Scientist: The target is a CopG family ribbon-helix-helix protein from Actinomycetota.

Target sequence: MAGSKQFSVRVATPVFAALERRAREAGESRTALVERYIDEGLRLDAHPRIWFREAGAARRPAILGTRLDVWQVIETIRQNNNSVVEAAEYLEVPLGHVEACVGYYVEYKDEIDEWTAREQEAAEQAETAWRRSHELFA

Starting nanobody, numbered sequentially along its chain: QVQLQESGGGLVQPGGSLRLSCAASGDVSTIKVIGWYRQSPGKQRELVATIFSDGLIIHVYSVKGRFTISRENAKNAWYLQMNSLKPEDTGVYYCHALDSDRERSWGQGTQVTVSS

Structure prediction before any mutation:
């Protein structure tokens, strides 16, 4: 089970002011924003073809320069014979970007699987609502 | 903690075959993902093939059809069968494991040299 470590850093006054402004704009505490910046920064260093985009209230990893989420790419691979080539053709993105999603998934499998489960649940809820609407007029 | 040991590297002619082995010890039941990576001279380490605990197996394009990752549960071992080897496959091959707490383990690496 992962723990946490505390450390202190000194930053220039303008950097601190920018951090406070960004925290207010994002609706996050300063501490939460710093933790996120450190975590995402390290992930981007290791996975430079990935970026974190906001969709509604949540941030999610996606192929850099696109709105294709890592979870979507992984599911597309599964639906296309576990083939990165076929997935890349289906999604119309460079093969190397699909492979970068696989590299990210190797390290963050549980997080990506949680995204997949959330999206599956949302789709089931939408289908149920559609059925109830349809039954009211049958 | 998971400890990993690679073996099976060596010198081979183009078109030849090698079988790399990765033996795991320690908390092996916590392993969620096994990956094989390689590092060619002067280049960054890159993923070659991976097997996930849910059965998904992916090989990168450059090795698809030539390399096959597999698992032997009885020995807590994973293998990379490398066929039709090319000079560009030369490098140090590393086994990598990710466990349920997202702790990463790396083996020491095994040298593969494909020389014409």
């Amino acid at each position: 089970m992962a723990g946490s470590k505390q450390f202190s850093v000194r930053v220039a006054t303008p950097v601190f002011a920018a951090l406070e402004r960004r925290a207010r704009e994002a609706g996050e505490s300063r501490t939460a924003l710093v933790e996120r910046y450190i975590d995402e920064g390290l992930r981007l260093d290791a996975h430079p073809r990935i970026w974190f985009r906001e969709a509604g209230a949540a941030r999610r990893p996606a192929i850099l320069g696109t709105r294709l989420d890592v979870w979507q790419v992984i599911e597309t691979i599964r639906q296309n014979n576990n083939s990165v080539v076929e997935a890349a053709e289906y999604l119309e993105v460079p093969l190397g970007h699909v492979e970068a999603c696989v590299g990210y998934y190797v390290e963050y499998k549980d997080e990506i699987d949680e995204w997949t489960a959330r999206e599956q649940e949302a789709a089931e809820q939408a289908e149920t609502a559609w059925r109830r609407s349809h039954e009211l007029f049958a | 903690q998971v400890q990993l040991q690679e073996s099976g590297g060596g010198l081979v002619q183009p078109g030849g075959s090698l079988r790399l082995s990765c033996a795991a010890s320690g908390d092996v039941s916590t392993i969620k993902v096994i990956g094989w990576y390689r590092q060619s001279p002067g280049k960054q380490r890159e993923l070659v093939a991976t097997i996930f605990s849910d059965g998904l197996i992916i090989h990168v394009y450059s090795v698809k059809g030539r390399f096959t990752i597999s698992r032997e549960n009885a020995k807590n071992a994973w293998y990379l069968q490398m066929n039709s080897l090319k000079p560009e496959d030369t490098g140090v091959y590393y086994c990598h494991a990710l466990d349920s707490d997202r702790e990463r383990s790396w083996g020491q690496g095994t040298q593969v040299t494909v020389s014409s």

All structures and binding outcomes here are computed, not measured.

The first step is L56I, at a CDR2 leucine touching the target's Arg78 and Asn82. What happens?

Colleague: It is predicted to bind much worse. Ile56 only grazes the target, and the binder's Leu47, Ile58 and Asp101 lose contacts too. Branching nearer the backbone may fit poorly here.

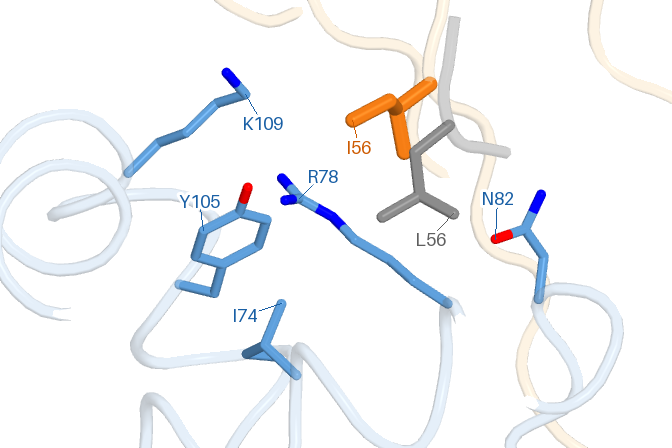
L56I, with the old side chain gray, the new one orange, and target residues including Arg78 and Asn82 blue. These views use one predicted model apiece and draw its polar contacts as dashes; only those that persist from model to model count as bonds in the text.

Scientist: What about V33L+L56N, changing that leucine and a CDR1 valine that rests against the target's Val106 and Lys109?

Colleague: The pair is expected to be a far weaker binder, with no reliable placement on the target. Polar asparagine may suit the leucine's site badly, but neither edit is isolated.

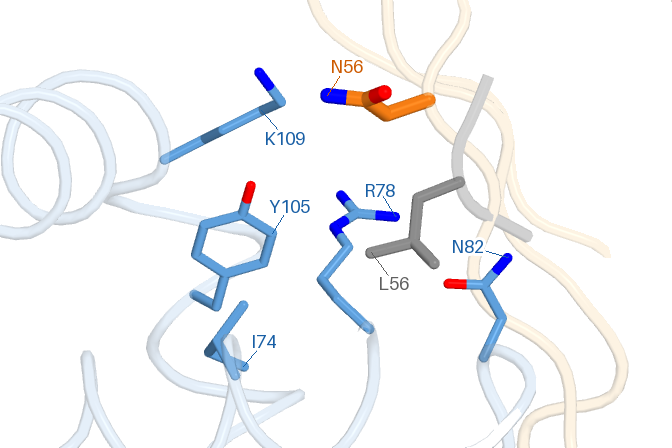
L56N near target residues Arg78, Asn82 and Tyr105.

Scientist: Next is D54Q+R102K. In CDR2, Asp54 forms salt bridges with the target's Arg78 and Lys109, near Asp113. In CDR3, Arg102 touches the target's Tyr108 and pairs with Glu111, near Arg43.

Colleague: This is predicted to be very damaging, and the binding arrangement becomes uncertain. Losing the negative charge between two basic target residues is a plausible cause.

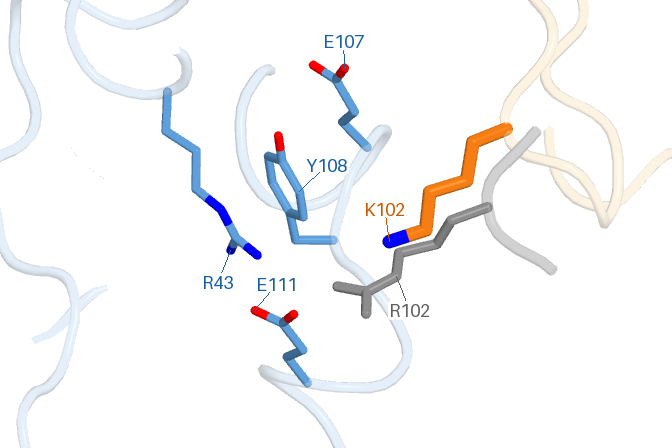
R102K near target residues Arg43, Tyr108 and Glu111.

Scientist: And V33I+D101V? The valine meets the target's Val106 and Lys109, while CDR3's Asp101 hydrogen-bonds to the target's Met1 backbone.

Colleague: That is a poorer predicted binder. Ile33 keeps both neighbors, while Val101 makes no lasting contact. Either the lost hydrogen bond or the added bulk at position 33 could be responsible.

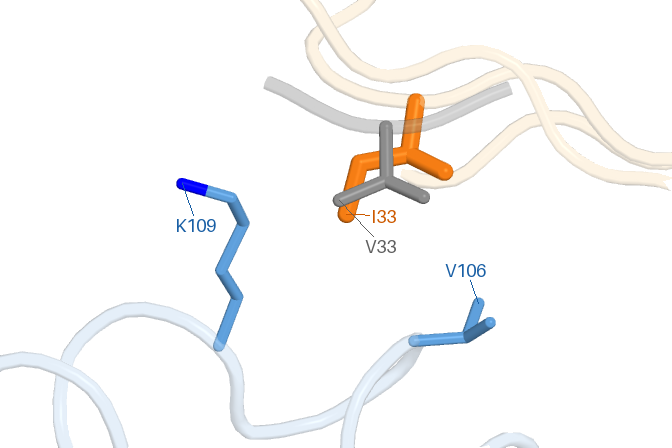
V33I beside target residues Val106 and Lys109.

Scientist: How does R102K fare alone, replacing the arginine that meets the target's Tyr108 and Glu111?

Colleague: It is predicted to be tolerated, with no real change, so the starting design remains the parent. Lys102 has no stable target contact, suggesting that the arginine's salt bridge is dispensable and that D54Q drove the earlier loss.

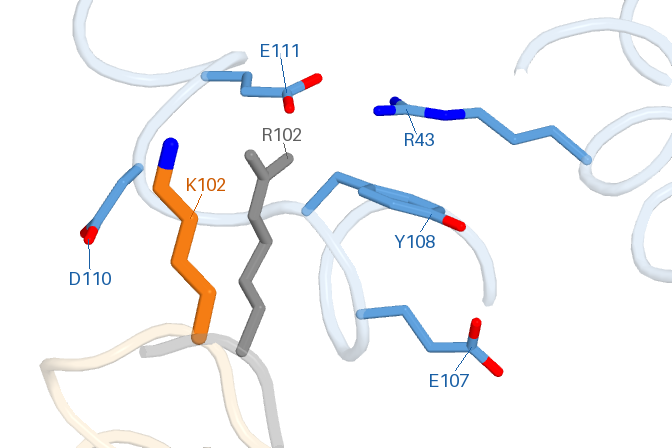
R102K with target residues Glu107, Tyr108 and Glu111.

Scientist: Then comes R104H, at a CDR3 arginine that lies against the target's Glu107 and forms a salt bridge with it.

Colleague: It is predicted to bind better and becomes the parent. His104 still touches Glu107, now with a hydrogen bond. The binder's Ile58 and Val60 gain contacts with the target's Tyr105 and Val84, respectively, while links to its Val85 and Met1 and the Glu111 salt bridge disappear. The shorter side chain may let the nanobody settle differently.

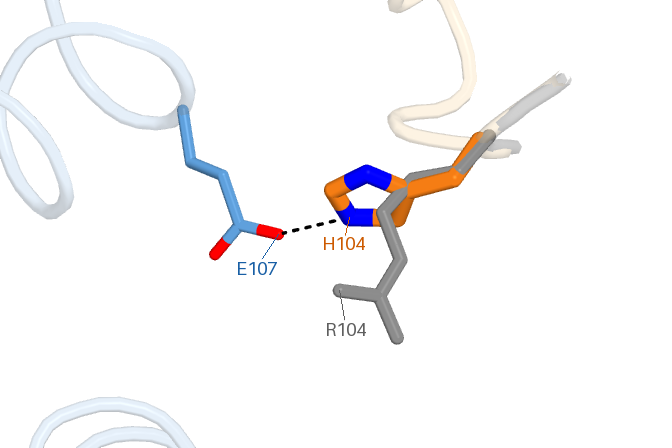
R104H beside target Glu107, with the old binder laid onto the new pose.

Scientist: In this parent, Arg102 touches the target's Tyr108 and hydrogen-bonds to its Glu107 backbone. What does R102Y do?

Colleague: Predicted binding is much worse. Tyr102 hydrogen-bonds to the target's Asp110 instead. Despite new contacts elsewhere, CDR2 loses a backbone hydrogen bond to the target's Asn82 and some packing against Tyr105, so the ring may disturb the wider fit.

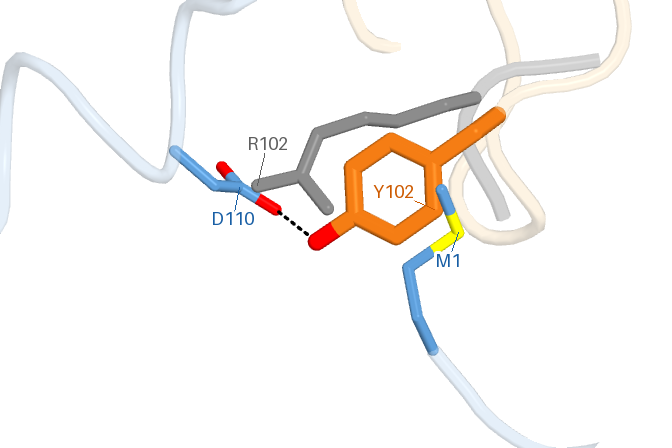
R102Y with target Met1 and Asp110, the old binder laid onto the new pose.

Scientist: What about F52Y? This CDR2 phenylalanine sits against the target's Tyr105, Val106 and Lys109.

Colleague: A weaker binder is expected. Tyr52 keeps those neighbors, and the binder's Arg102 regains its salt bridge, so the contacts don't explain the loss. Perhaps the hydroxyl is costly to bury.

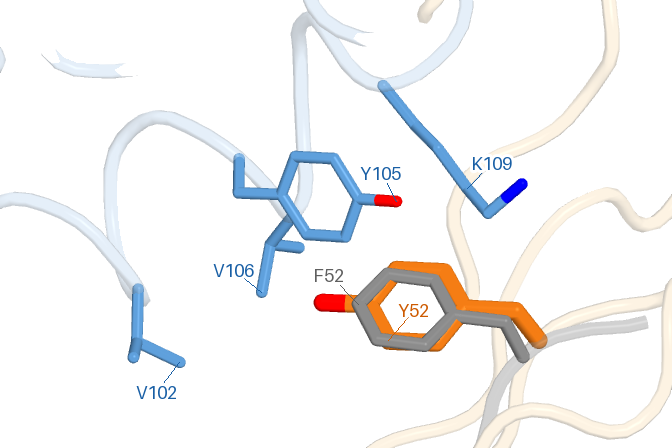
F52Y among target residues Tyr105, Val106 and Lys109.

Scientist: Next is D54A. The parent's Asp54 pairs with the target's Lys109 but also lies near its negatively charged Asp113.

Colleague: The edit is predicted to be highly damaging, and no dependable complex emerges. The salt bridge probably outweighs any repulsion from Asp113.

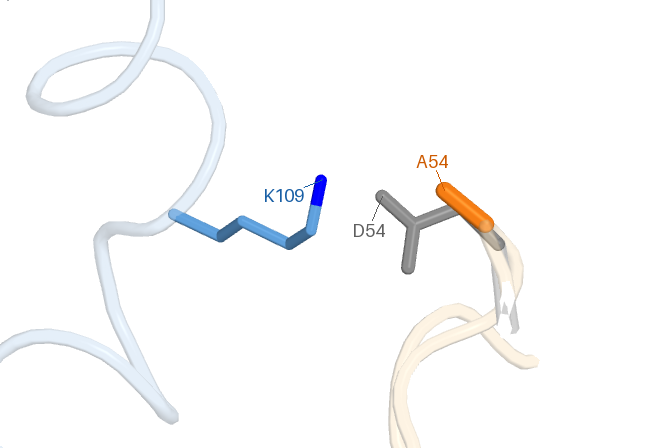
D54A beside target Lys109.

Scientist: And D54N+L56T, changing that aspartate along with the leucine now touching the target's Arg78 and Tyr105?

Colleague: This is a far poorer predicted binder, again without a trustworthy pose. Asparagine keeps aspartate's shape but lacks its charge, and threonine branches near the backbone like isoleucine. Either could contribute.

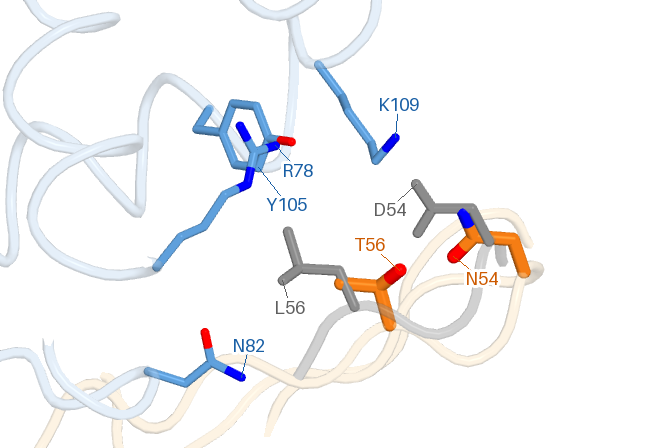
D54N+L56T with target residues Arg78, Tyr105 and Lys109.

Scientist: F52G removes the ring that meets the target's Tyr105, Val106 and Lys109. What follows?

Colleague: It is predicted to bind far worse. Gly52 makes no persistent contact and the nanobody shifts, gaining some contacts but losing the backbone hydrogen bonds from its Ile57 and His59 to the target's Asn82. The ring probably helps hold CDR2 in position.

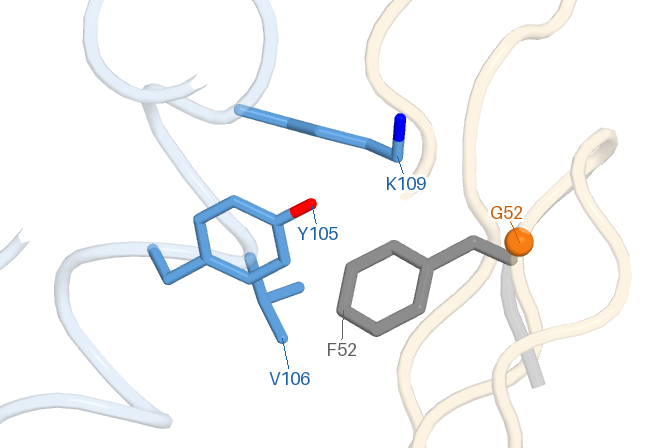
F52G facing target residues Tyr105, Val106 and Lys109.

Scientist: How about I58F, where the CDR2 isoleucine touches the target's Ile77, Val102 and Tyr105?

Colleague: It is expected to be a weaker binder. Phe58 keeps those partners and also reaches the target's Ile74, Arg78 and Asn82. More contact need not mean a better fit, and the ring may crowd this site.

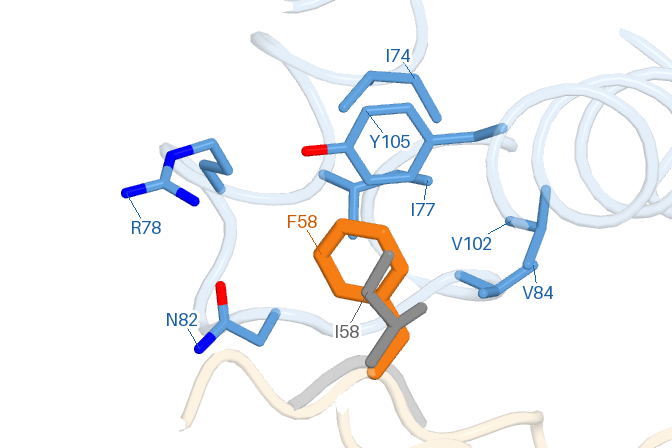
I58F among target residues including Ile77, Val102 and Tyr105.

Scientist: And I58L, at the same isoleucine with the same neighbors?

Colleague: That is also predicted to bind worse. Leu58 touches the target's Asn82 and Tyr105 but loses Ile77 and Val102. Isoleucine's shape seems to match this nonpolar patch better than either replacement.

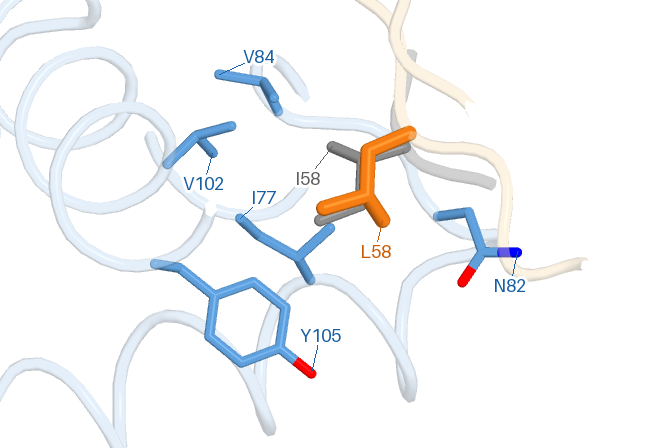
I58L with target residues Ile77, Asn82, Val102 and Tyr105.

Scientist: The next step is F52I+L98V. The phenylalanine meets the target's Tyr105, Val106 and Lys109, and CDR3's Leu98 meets the target's Val106 and Glu107.

Colleague: Together they are predicted to be very damaging. Ile52 loses Val106, which Val98 only brushes, and the binder's Leu56 and Ile58 come away from Tyr105. Losing the ring is a likely cause, though this pair cannot establish it.

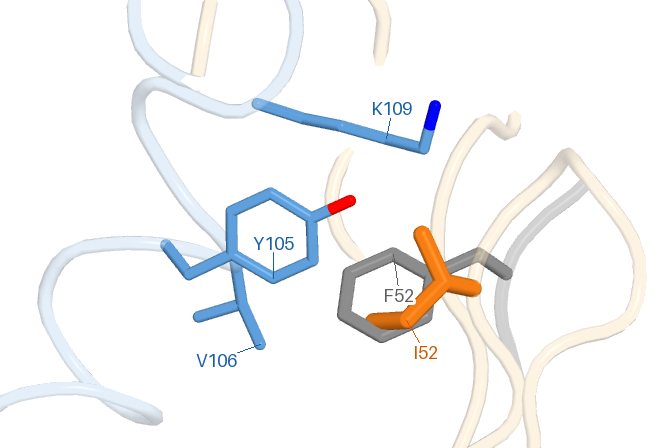
F52I beside target residues Tyr105, Val106 and Lys109.

Scientist: What does L98V do alone, shortening the leucine against the target's Val106 and Glu107?

Colleague: It gives a better predicted binder and joins R104H in the parent. Val98 keeps Glu107. The binder's Tyr61 regains the target's Val85 and the Glu111 salt bridge returns, while the binder's Val60 loses contacts. The smaller residue may ease CDR3's fit, and the result implicates F52I in the previous step.

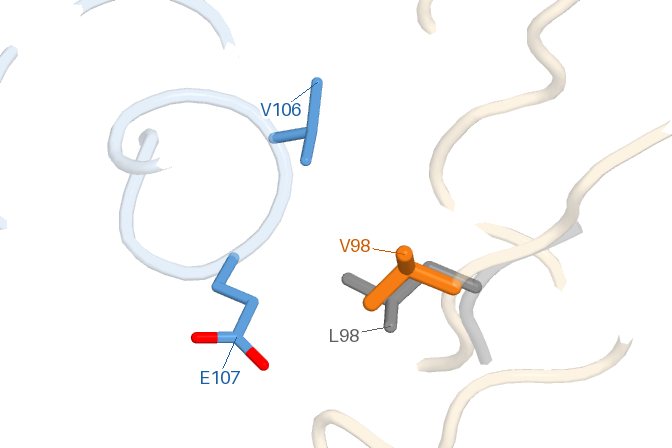
L98V beside target residues Val106 and Glu107.

Scientist: What about L56F+E103R? The leucine touches the target's Arg78 and Tyr105, while CDR3's Glu103 has no consistent target contact.

Colleague: This is expected to be a stronger binder, and both edits enter the parent. Phe56 keeps those partners and adds the target's Ile74 and Asn82, while Arg103 stays off the interface. The ring plausibly fills the site better, but the charge reversal could also help near the target's acidic residues, so neither earns sole credit.

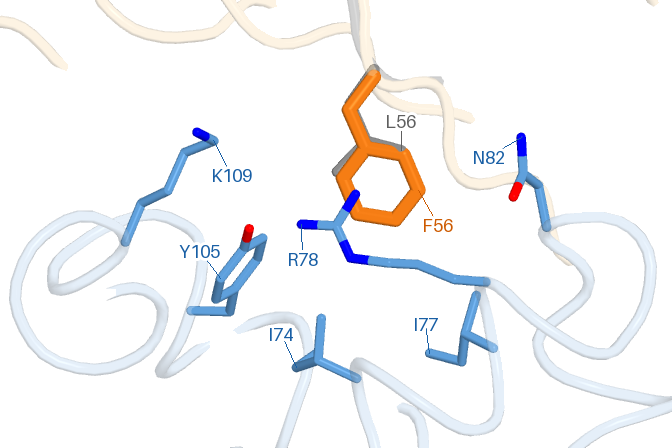
L56F among target residues Ile74, Arg78, Asn82 and Tyr105.

Scientist: And R102Y on this parent? Here the arginine touches the target's Glu107 and Tyr108, hydrogen-bonds to the Glu107 backbone and pairs with Glu111, near Arg43.

Colleague: It is predicted to bind worse, so the parent stays. Tyr102 only skims Glu107, and the binder's Val98 loses the contact it has with the target's Val106 in this parent. Since lysine was tolerated earlier, the site may prefer a flexible, positive side chain.

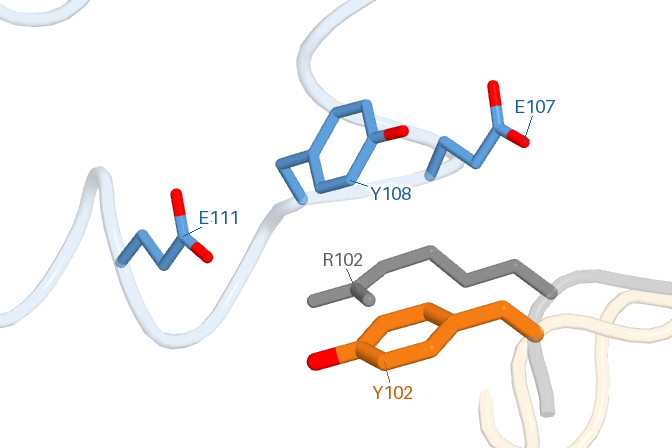
R102Y near target residues Glu107, Tyr108 and Glu111.

Scientist: Which design is best overall?

Colleague: The one carrying L56F+L98V+E103R+R104H. It is predicted to bind far better than the start, with a confidently modelled interface.

Final sequence: QVQLQESGGGLVQPGGSLRLSCAASGDVSTIKVIGWYRQSPGKQRELVATIFSDGFIIHVYSVKGRFTISRENAKNAWYLQMNSLKPEDTGVYYCHAVDSDRRHSWGQGTQVTVSS

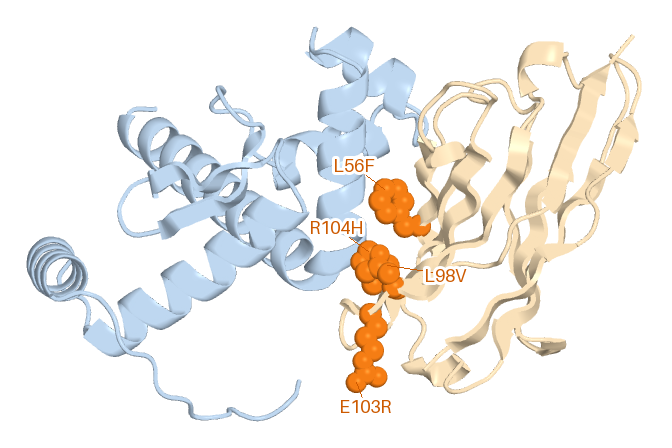
The final complex, with the target pale blue, the binder pale orange, and side chains that differ from the start as orange spheres.

Scientist: What does this target want from a binder?

Colleague: The predictions favor a closely fitted, largely hydrophobic CDR2. The binder's Phe52 covers the target's Tyr105, Val106 and Lys109. Its Phe56, seen only alongside Arg103, spans the target's Ile74, Arg78, Asn82 and Tyr105, and its Ile58 fits the target's Ile77 and Val102. The binder's Asp54 supplies a negative charge for the target's Lys109. Backbone hydrogen bonds from Ile57 and His59 tie CDR2 to the target's Asn82 loop, while framework Val60 and Tyr61 touch the target's Val84 and Leu95.

In CDR3, they favor compact valine at 98, arginine or possibly lysine at 102, and histidine at 104 to hydrogen-bond with the target's Glu107.

They argue against neutralizing the binder's Asp54, removing or hydroxylating the ring at 52, and placing isoleucine at 56, leucine or phenylalanine at 58, or tyrosine at 102. Small polar residues at 56 also look unfavorable, though they appear only in paired edits. Added contacts alone do not ensure better predicted binding, and side-chain shape seems to matter more.